# Side-chain swaps in a minibinder against a DUF3515 protein

The target was a DUF3515 domain-containing protein from Streptosporangiales, possibly a single domain of it. No experiments were involved: every structure and binding effect described here was predicted by computation.

Target sequence: MGDPNTTGSPRVTEGPSATGRRRTPSRPARWAACACALLALAGCGGPVRVEPPAPQGQAAAGCRALGGRLPAELDGAERTESEPASPYVAVWGGGEIALRCGVPRPPSMSATAEVPEIDGVAWFSDPARPLLFTAIGREAYVEVTVSRKHVSESVLVDLAAPIKAALPQTG

Starting design: GPTVEDLKRLSREQREEVLREVRRRVAELAREGSPEADRAARVARYFFEQLLKHLDNPDKFAVLAARYLEFKRFYDEEAAQ

Here is the predicted structure of the unmutated complex.
């Protein structure tokens, strides 16, 4: 018995609403494009607020080292300011991507959690907070949030080398 | 493109074919040699490893496959620009 529905042709209904009238070019689209370009030069606005972590000891030293190794750009988003200024916080794209080094161990992470690795860095993600990732198994926990405008995995790939260089594995 | 629900209905054999396709794509990207292709190869390799790990978990496999297809679309659109 064959598949009865092999016709994939979409029915395109071209409405009569486009008939008979003189069409003015969409001048608002040109002006909108110009306005968007001018706004893009202004960026995302003022600094985003990100509460800094308070690591101590080796975690603090590693987190400062990580801060000095972070890329100026992640997934097309440029590094931007955050408030208050902290060596433990970095933000890209006005908050589209945010990193906090030296956060507490994730409370939802069980001792037996299965944690995927990207380029040798293990990332925990609570299913209830799917845009928040925590690098684990190192001298500090590194929390990264990634908005839906970005491919999370591309961000985490680019963070692997600086994390490995600044934060040795424990154990 | 296919939804997560569509991807949940893949047979194990079809999921194995997805794995072979992703592995092939990793090799293709690695051979292109640009910095953008090298990054894409690392991302595709991550997806290959996760898909393989969850080959017998159709629900997790489907979510990962949908994420891979989204990544692939972003990369293809950037390359076309």
């Amino acid at each position: 018995m064959g598949d009865p529905n092999t016709t994939g042709s979409p029915r395109v209904t071209e409405g009569p609403s486009a008939t008979g009238r003189r069409r003015t070019p969409s001048r608002p689209a040109r002006w909108a494009a110009c306005a968007c370009a001018l706004l893009a030069l202004a960026g995302c606005g003022g600094p985003v607020r990100v509460e800094p972590p308070a690591p101590q000891g080796q975690a603090a030293a590693g987190c400062r080292a990580l801060g000095g190794r972070l890329p100026a750009e992640l997934d097309g988003a440029e590094r931007t300011e955050s408030e208050p200024a902290s060596p433990y916080v970095a933000v890209w794209g006005g908050g589209e991507i945010a990193l906090r080094c030296g956060v507490p161990r994730p409370p939802s992470m069980s001792a037996t959690a299965e944690v995927p690795e990207i380029d040798g860095v293990a990332w925990f993600s609570d299913p209830a907070r799917p845009l928040l990732f925590t690098a684990i198994g190192r001298e500090a926990y590194v929390e990264v949030t990634v908005s839906r405008k970005h491919v999370s995995e591309s961000v985490l790939v680019d963070l692997a080398a600086p994390i490995k260089a600044a934060l040795p594995q424990t154990g | 493109g296919p939804t997560v629900e569509d991807l949940k209905r893949l047979s194990r054999e079809q999921r194995e074919e997805v794995l072979r396709e992703v592995r092939r794509r990793v090799a293709e990207l690695a051979r292109e040699g640009s910095p953008e292709a090298d990054r894409a190869a690392r991302v595709a390799r991550y997806f290959f490893e996760q898909l393989l790990k969850h080959l017998d978990n159709p629900d997790k496999f489907a979510v990962l496959a949908a994420r891979y297809l989204e990544f692939k679309r972003f990369y293809d659109e950037e390359a076309a620009q």

The starting design, an 81-residue minibinder, set its third and fourth helices against a largely acidic surface with some exposed nonpolar side chains. From helix 3, Arg42 formed salt bridges with target Asp119 and Asp158, and Lys53 with target Glu114. Binder Val43, Tyr46 and Phe47 gathered around target Glu153, with Val43 also reaching target Ser154 and Val157, and Tyr46 reaching target Ile118. From helix 4, Arg67 paired with the same Glu153, while Phe71 and Phe74 rested on target Val151.

Trial 1. The first swap was binder glutamate 36 to leucine, at a helix 3 position with no lasting target contact. The variant ranked better than the start and was carried forward. Leu36 made no steady contact either, binder Arg42 lost its bridge to target Asp158, and binder Glu78 came near the like charge of target Asp75. These changes did not explain the gain, though leucine may have stabilized the binder itself.

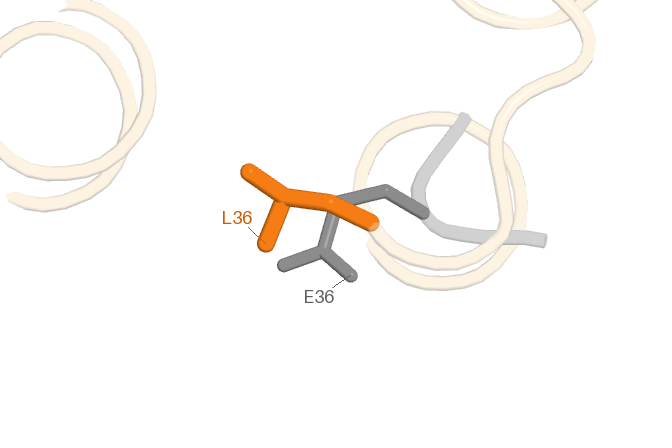
Glutamate 36 to leucine, with the old side chain gray and the new one orange; target residues, blue in other close-ups, are too distant to be drawn. These views use one predicted model apiece and draw its polar contacts as dashes; only those that persist from model to model count as bonds in the text.

Trial 2. Binder arginine 39 to glutamate reversed a charge on helix 3. The arginine had formed salt bridges with target Asp75 and Asp158 and lain against Ser154 and Asp158. Predicted affinity was far lower, and the swap was dropped. The variant could not be placed reliably on the target, probably because a carboxylate would be repelled by the aspartates.

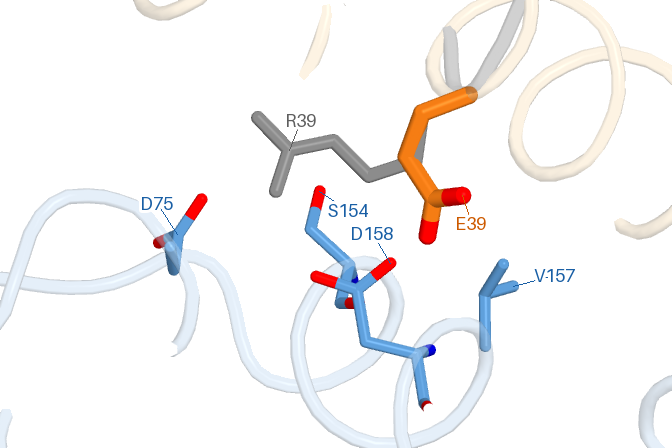
Arginine 39 to glutamate, laid onto the earlier pose, with target Asp75, Ser154, Val157 and Asp158.

Trial 3. On helix 4, phenylalanine 74 to glutamine replaced a ring that rested on target Val151. This was predicted to impair binding, so Phe74 stayed. Glutamine still reached Val151, but its polar amide was presumably a poorer cover for the valine's methyl groups.

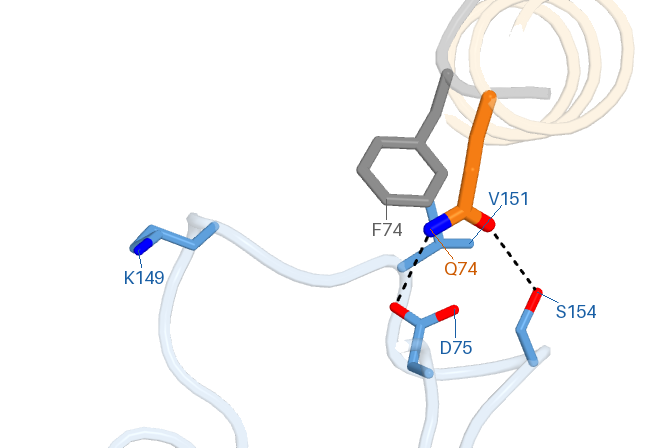
Phenylalanine 74 to glutamine, with target Asp75, Lys149, Val151 and Ser154.

Trial 4. Phenylalanine 47 to methionine changed a helix 3 residue that lay against target Glu153. The variant ranked far worse and was set aside. No dependable binding arrangement emerged. Both side chains are nonpolar, which suggested that the flat, rigid ring supplied a shape that flexible methionine could not.

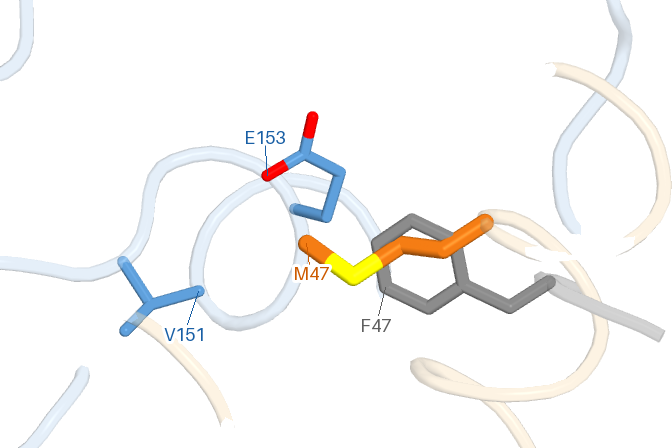
Phenylalanine 47 to methionine, with target Val151 and Glu153.

Trial 5. Phenylalanine 71 to isoleucine replaced another helix 4 ring touching target Val151. The swap was predicted to be harmless but brought no clear gain, and Phe71 stayed. The binder shifted, with Ile71 meeting target Val151 and Glu153. Binder Arg42 regained its bridge to target Asp158, binder Tyr75 hydrogen-bonded to target Ser154, and binder Glu78 moved away from target Asp75. The interface seemed able to adjust to a smaller nonpolar residue here.

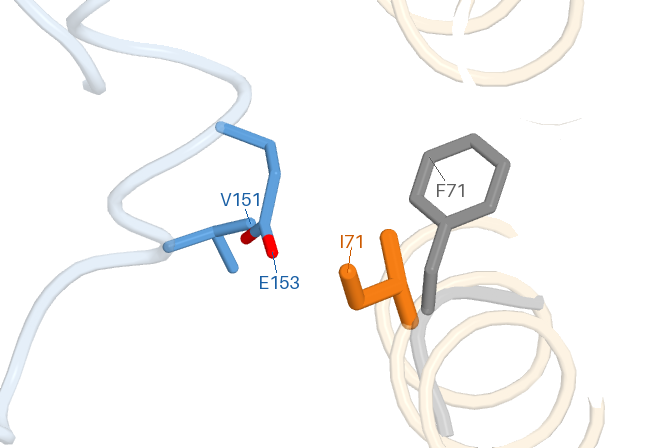
Phenylalanine 71 to isoleucine, with the old binder laid onto the new pose beside target Val151 and Glu153.

Trial 6. Tyrosine 46 to isoleucine altered a helix 3 residue lying across target Ile118 and Glu153. It was expected to reduce affinity sharply and was not kept. The modelled complex was too uncertain to show new contacts. Isoleucine branches close to the backbone, and that bulk may have fitted poorly here.

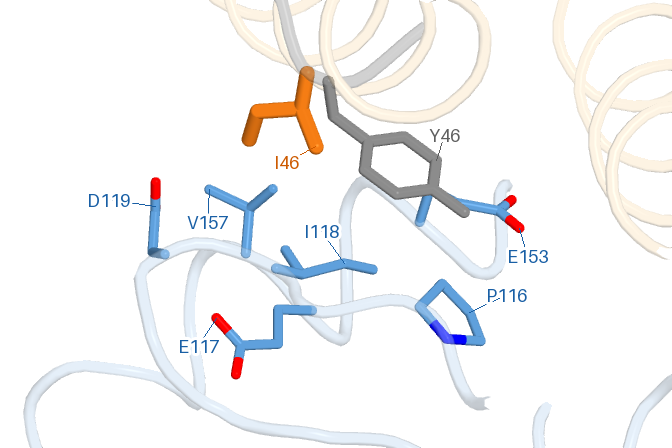
Tyrosine 46 to isoleucine, with target Pro116, Glu117, Ile118, Asp119, Glu153 and Val157.

Trial 7. Binder arginine 39 to isoleucine put a nonpolar residue in place of the partner of target Asp75 and Asp158. The design ranked far worse, and the swap was discarded. It had no reliable placement on the target. Taken with the glutamate result, this suggested that avoiding repulsion was not enough and that the aspartates needed a positive partner.

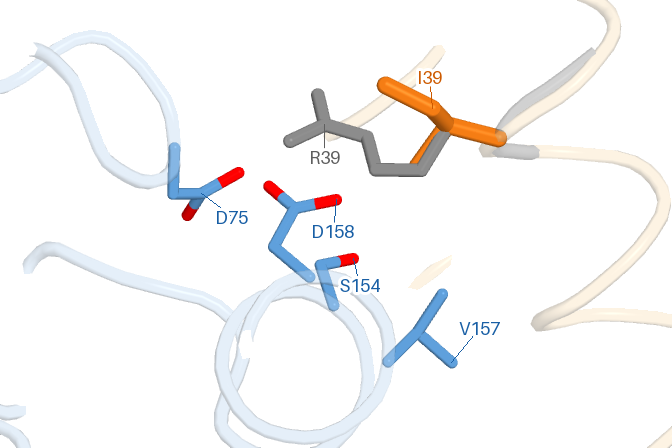
Arginine 39 to isoleucine, laid onto the earlier pose, with target Asp75, Ser154, Val157 and Asp158.

Trial 8. Binder arginine 39 to lysine exchanged the guanidinium facing target Asp75 and Asp158 for an ammonium group. Predicted affinity was far higher, and this became the best design so far. Lys39 kept the salt bridges and packing and added a hydrogen bond to the backbone of target Ser154. Binder Phe74 also reached target His150, and binder Glu78 no longer sat near target Asp75. The compact tip of lysine probably fitted this acidic site more closely than the broad tip of arginine.

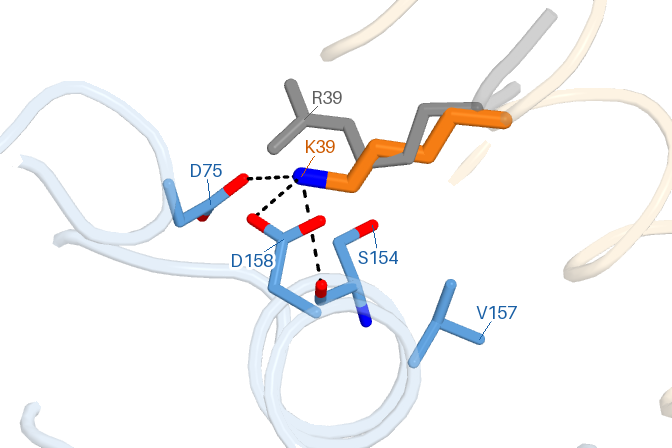
Arginine 39 to lysine, with target Asp75, Ser154, Val157 and Asp158.

Trial 9. Glutamate 70 to glutamine neutralized a helix 4 residue that only grazed target Val151. The variant ranked worse, so Glu70 stayed. Gln70 had no persistent target contact, and binder His54 lost a hydrogen bond to target Glu114. The charge may have acted indirectly, perhaps by positioning binder Arg67 one helical turn away.

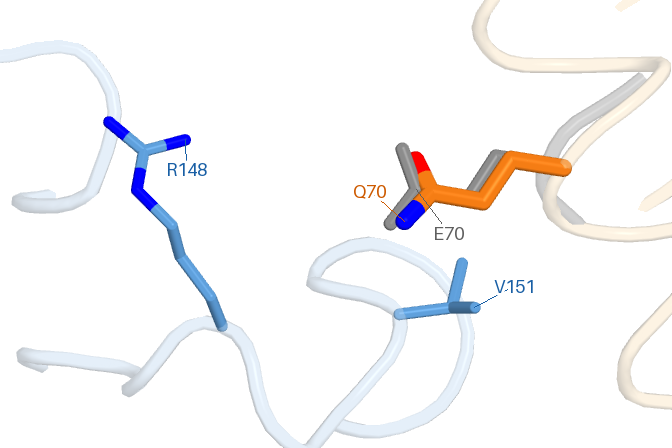
Glutamate 70 to glutamine, with target Arg148 and Val151.

Trial 10. Binder tyrosine 46 to alanine removed a ring that by now touched target Glu117, Ile118 and Glu153. Predicted affinity was about the same, and Tyr46 was retained. Ala46 touched only Ile118, and the binder shifted, bringing its Leu36, Ala40 and Val43 against target Val151, Glu153 and Ile118, respectively. Binder Lys39 lost its bridge to target Asp75, its backbone bond to Ser154 and its packing against Asp158. Gains and losses may have cancelled. Since the ring was dispensable here, isoleucine's trouble was more likely its shape, although that trial preceded Lys39.

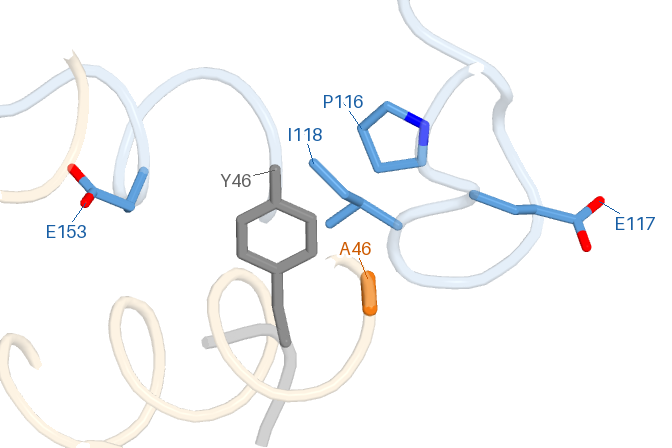
Tyrosine 46 to alanine, with target Pro116, Glu117, Ile118 and Glu153.

Trial 11. Alanine 40 to glycine removed a methyl group from helix 3, where it had no stable target contact. The swap was predicted to improve binding and joined Leu36 and Lys39 in the best design so far. Gly40 did not engage the target either, so the contacts offered no explanation. Glycine usually weakens a helix, but here it may have let neighboring side chains settle more comfortably.

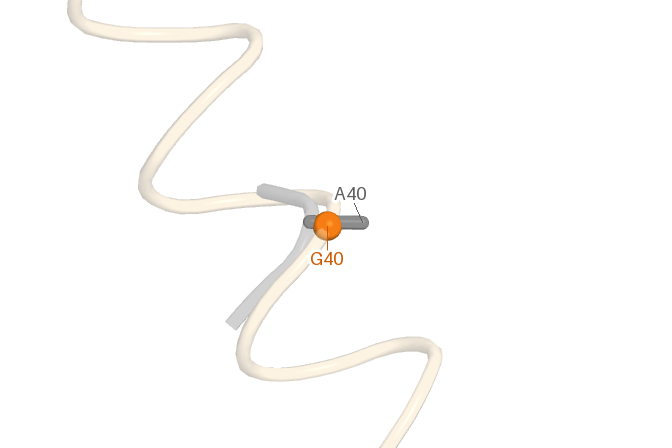
Alanine 40 to glycine, with no target residue near enough to be drawn.

Trial 12. Binder glutamate 70 to glutamine came up again, now alongside Gly40, with the glutamate still just brushing target Val151. Once more it was predicted to be harmful and was dropped. Gln70 kept that faint contact, but binder Lys39 lost its bond to the backbone of target Ser154, and binder Tyr46 parted from target Glu117. These distant losses again suggested an indirect role.

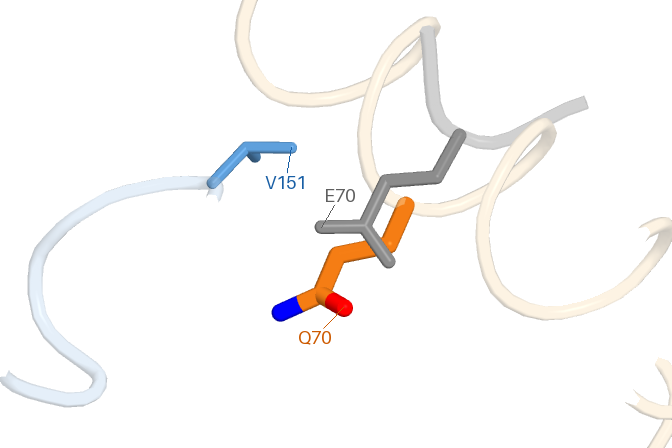
Glutamate 70 to glutamine, with target Val151.

Trial 13. Glutamate 49 to threonine removed a charge from helix 3 at a position with no regular target contact. The ranking hardly moved, and the swap was not adopted. Thr49 also stayed off the interface, which probably explained the tolerance, although binder Val43 gained contact with target Ser154.

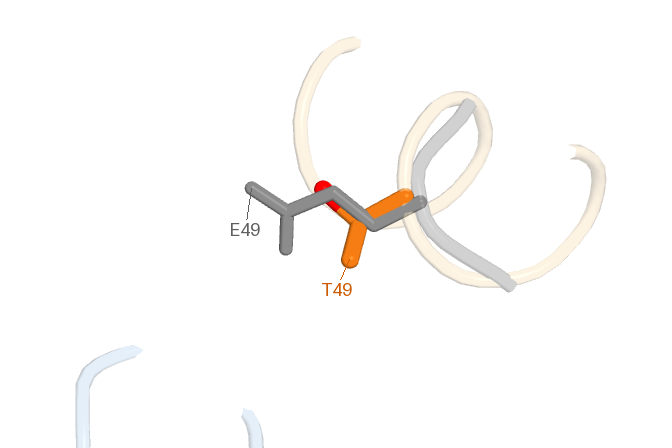
Glutamate 49 to threonine, with no target residue close enough to show.

Trial 14. Glutamate 32 to methionine changed a helix 2 residue that did not engage the target. Predicted affinity was essentially unchanged, and Glu32 remained. Methionine found no target partner, so its nonpolar surface presumably had little to contribute.

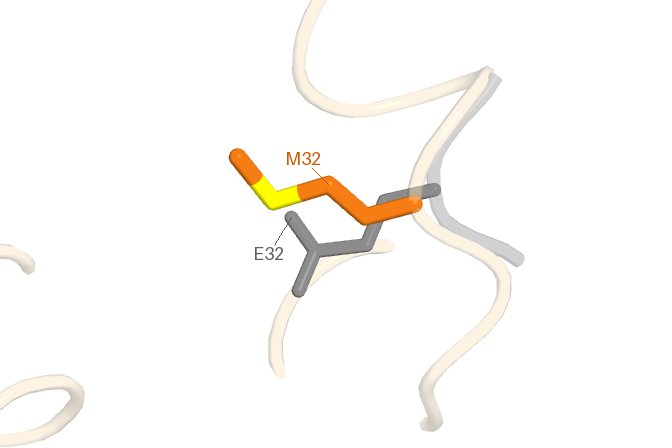
Glutamate 32 to methionine, with the target too distant to be drawn.

Trial 15. Arginine 67 to leucine replaced the helix 4 residue that formed a salt bridge with target Glu153. This was predicted to impair binding severely, and Arg67 stayed. The variant had no trustworthy position on the target. With binder Val43, Tyr46 and Phe47 surrounding it, Glu153 may have been partly shielded from water, and covering a carboxylate without supplying a countercharge is costly.

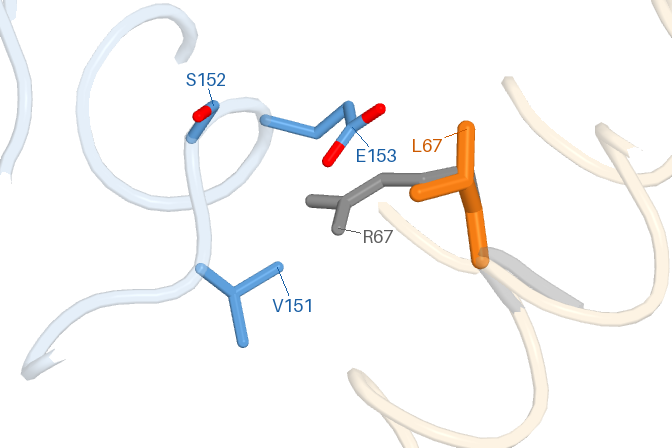
Arginine 67 to leucine, laid onto the earlier pose, with target Val151, Ser152 and Glu153.

Trial 16. Arginine 24 to glutamine removed a positive charge from helix 2, where it had no lasting target partner. The variant ranked about level and was not carried forward. The binder shifted, but Gln24 made no steady contact. Positive charge thus seemed to matter mainly where it met a particular acidic group.

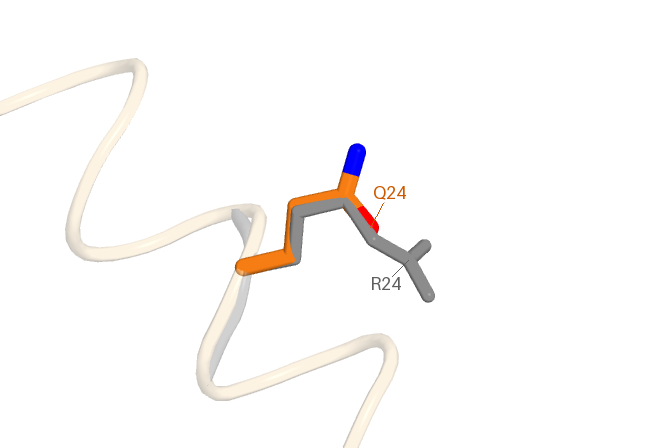
Arginine 24 to glutamine, with the old binder laid onto the new pose and no target residue in range.

Trial 17. Binder glutamate 70 to aspartate shortened the side chain that skimmed target Val151 while keeping its charge. The swap was expected to reduce affinity and was rejected. Asp70 still grazed Val151, the binder shifted, and its Val43 met target Ser154. Since glutamine and aspartate both ranked worse, length and charge may both have mattered, though the contacts did not show how.

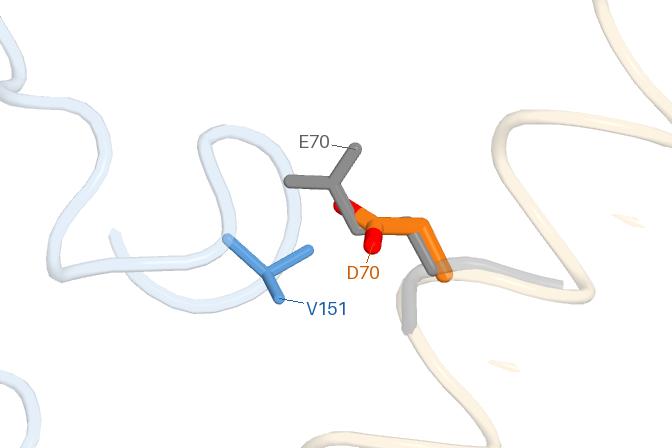
Glutamate 70 to aspartate, with target Val151.

Trial 18. Serine 34 to threonine added a methyl group in a binder loop, at a position without steady target contact. It was predicted to be harmless, with no clear benefit, and Ser34 stayed. Thr34 likewise found no partner, and the loop apparently had room for it.

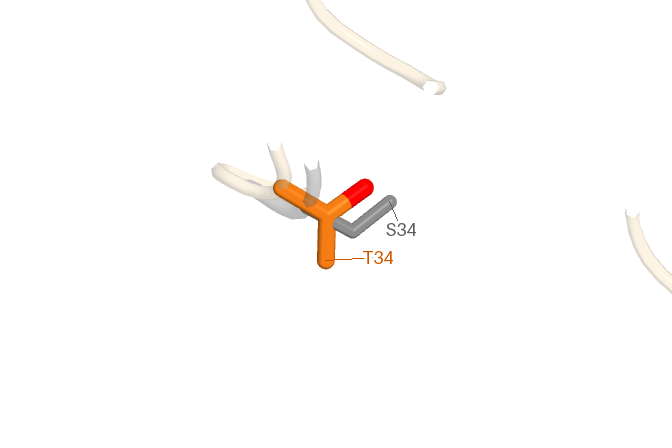
Serine 34 to threonine, with no target residue near enough to appear.

The best design overall came from trial 11 and ranked far better than the start, with a confidently predicted interface. It carried glutamate 36 to leucine, arginine 39 to lysine and alanine 40 to glycine.

Final design: GPTVEDLKRLSREQREEVLREVRRRVAELAREGSPLADKGARVARYFFEQLLKHLDNPDKFAVLAARYLEFKRFYDEEAAQ

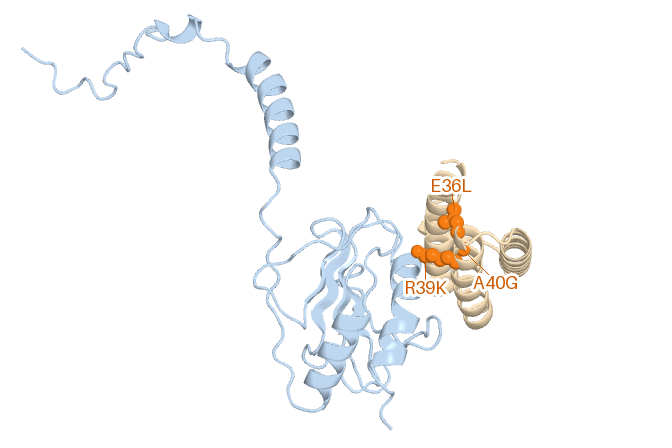
The whole final complex, with the target pale blue, the binder pale orange and the side chains that differ from the start as orange spheres.

The predictions favored a binder that placed positive charges precisely against the target's acids. Lysine was the best residue tried at binder position 39, bridging target Asp75 and Asp158 and bonding to the Ser154 backbone. Binder Arg67 supplied the countercharge for target Glu153. In the final model, binder Arg42 also paired with target Asp119, and binder Lys53, His54 and Lys60 met target Glu114, although no trial tested these positions.

For packing, the predictions favored binder Phe47 against target Glu153, beside the untested binder Val43, and binder Phe74 over target Lys149, His150 and Val151. Binder position 71 tolerated isoleucine, and position 46 accepted tyrosine or, with a shift, alanine. Leucine at 36, glycine at 40 and glutamate at 70 were preferred despite little or no target contact. The swaps to avoid in the binder, by these predictions, were those that removed the positive charge at 39 or 67, replaced the ring at 47 or 74, put isoleucine at 46, or shortened or neutralized Glu70.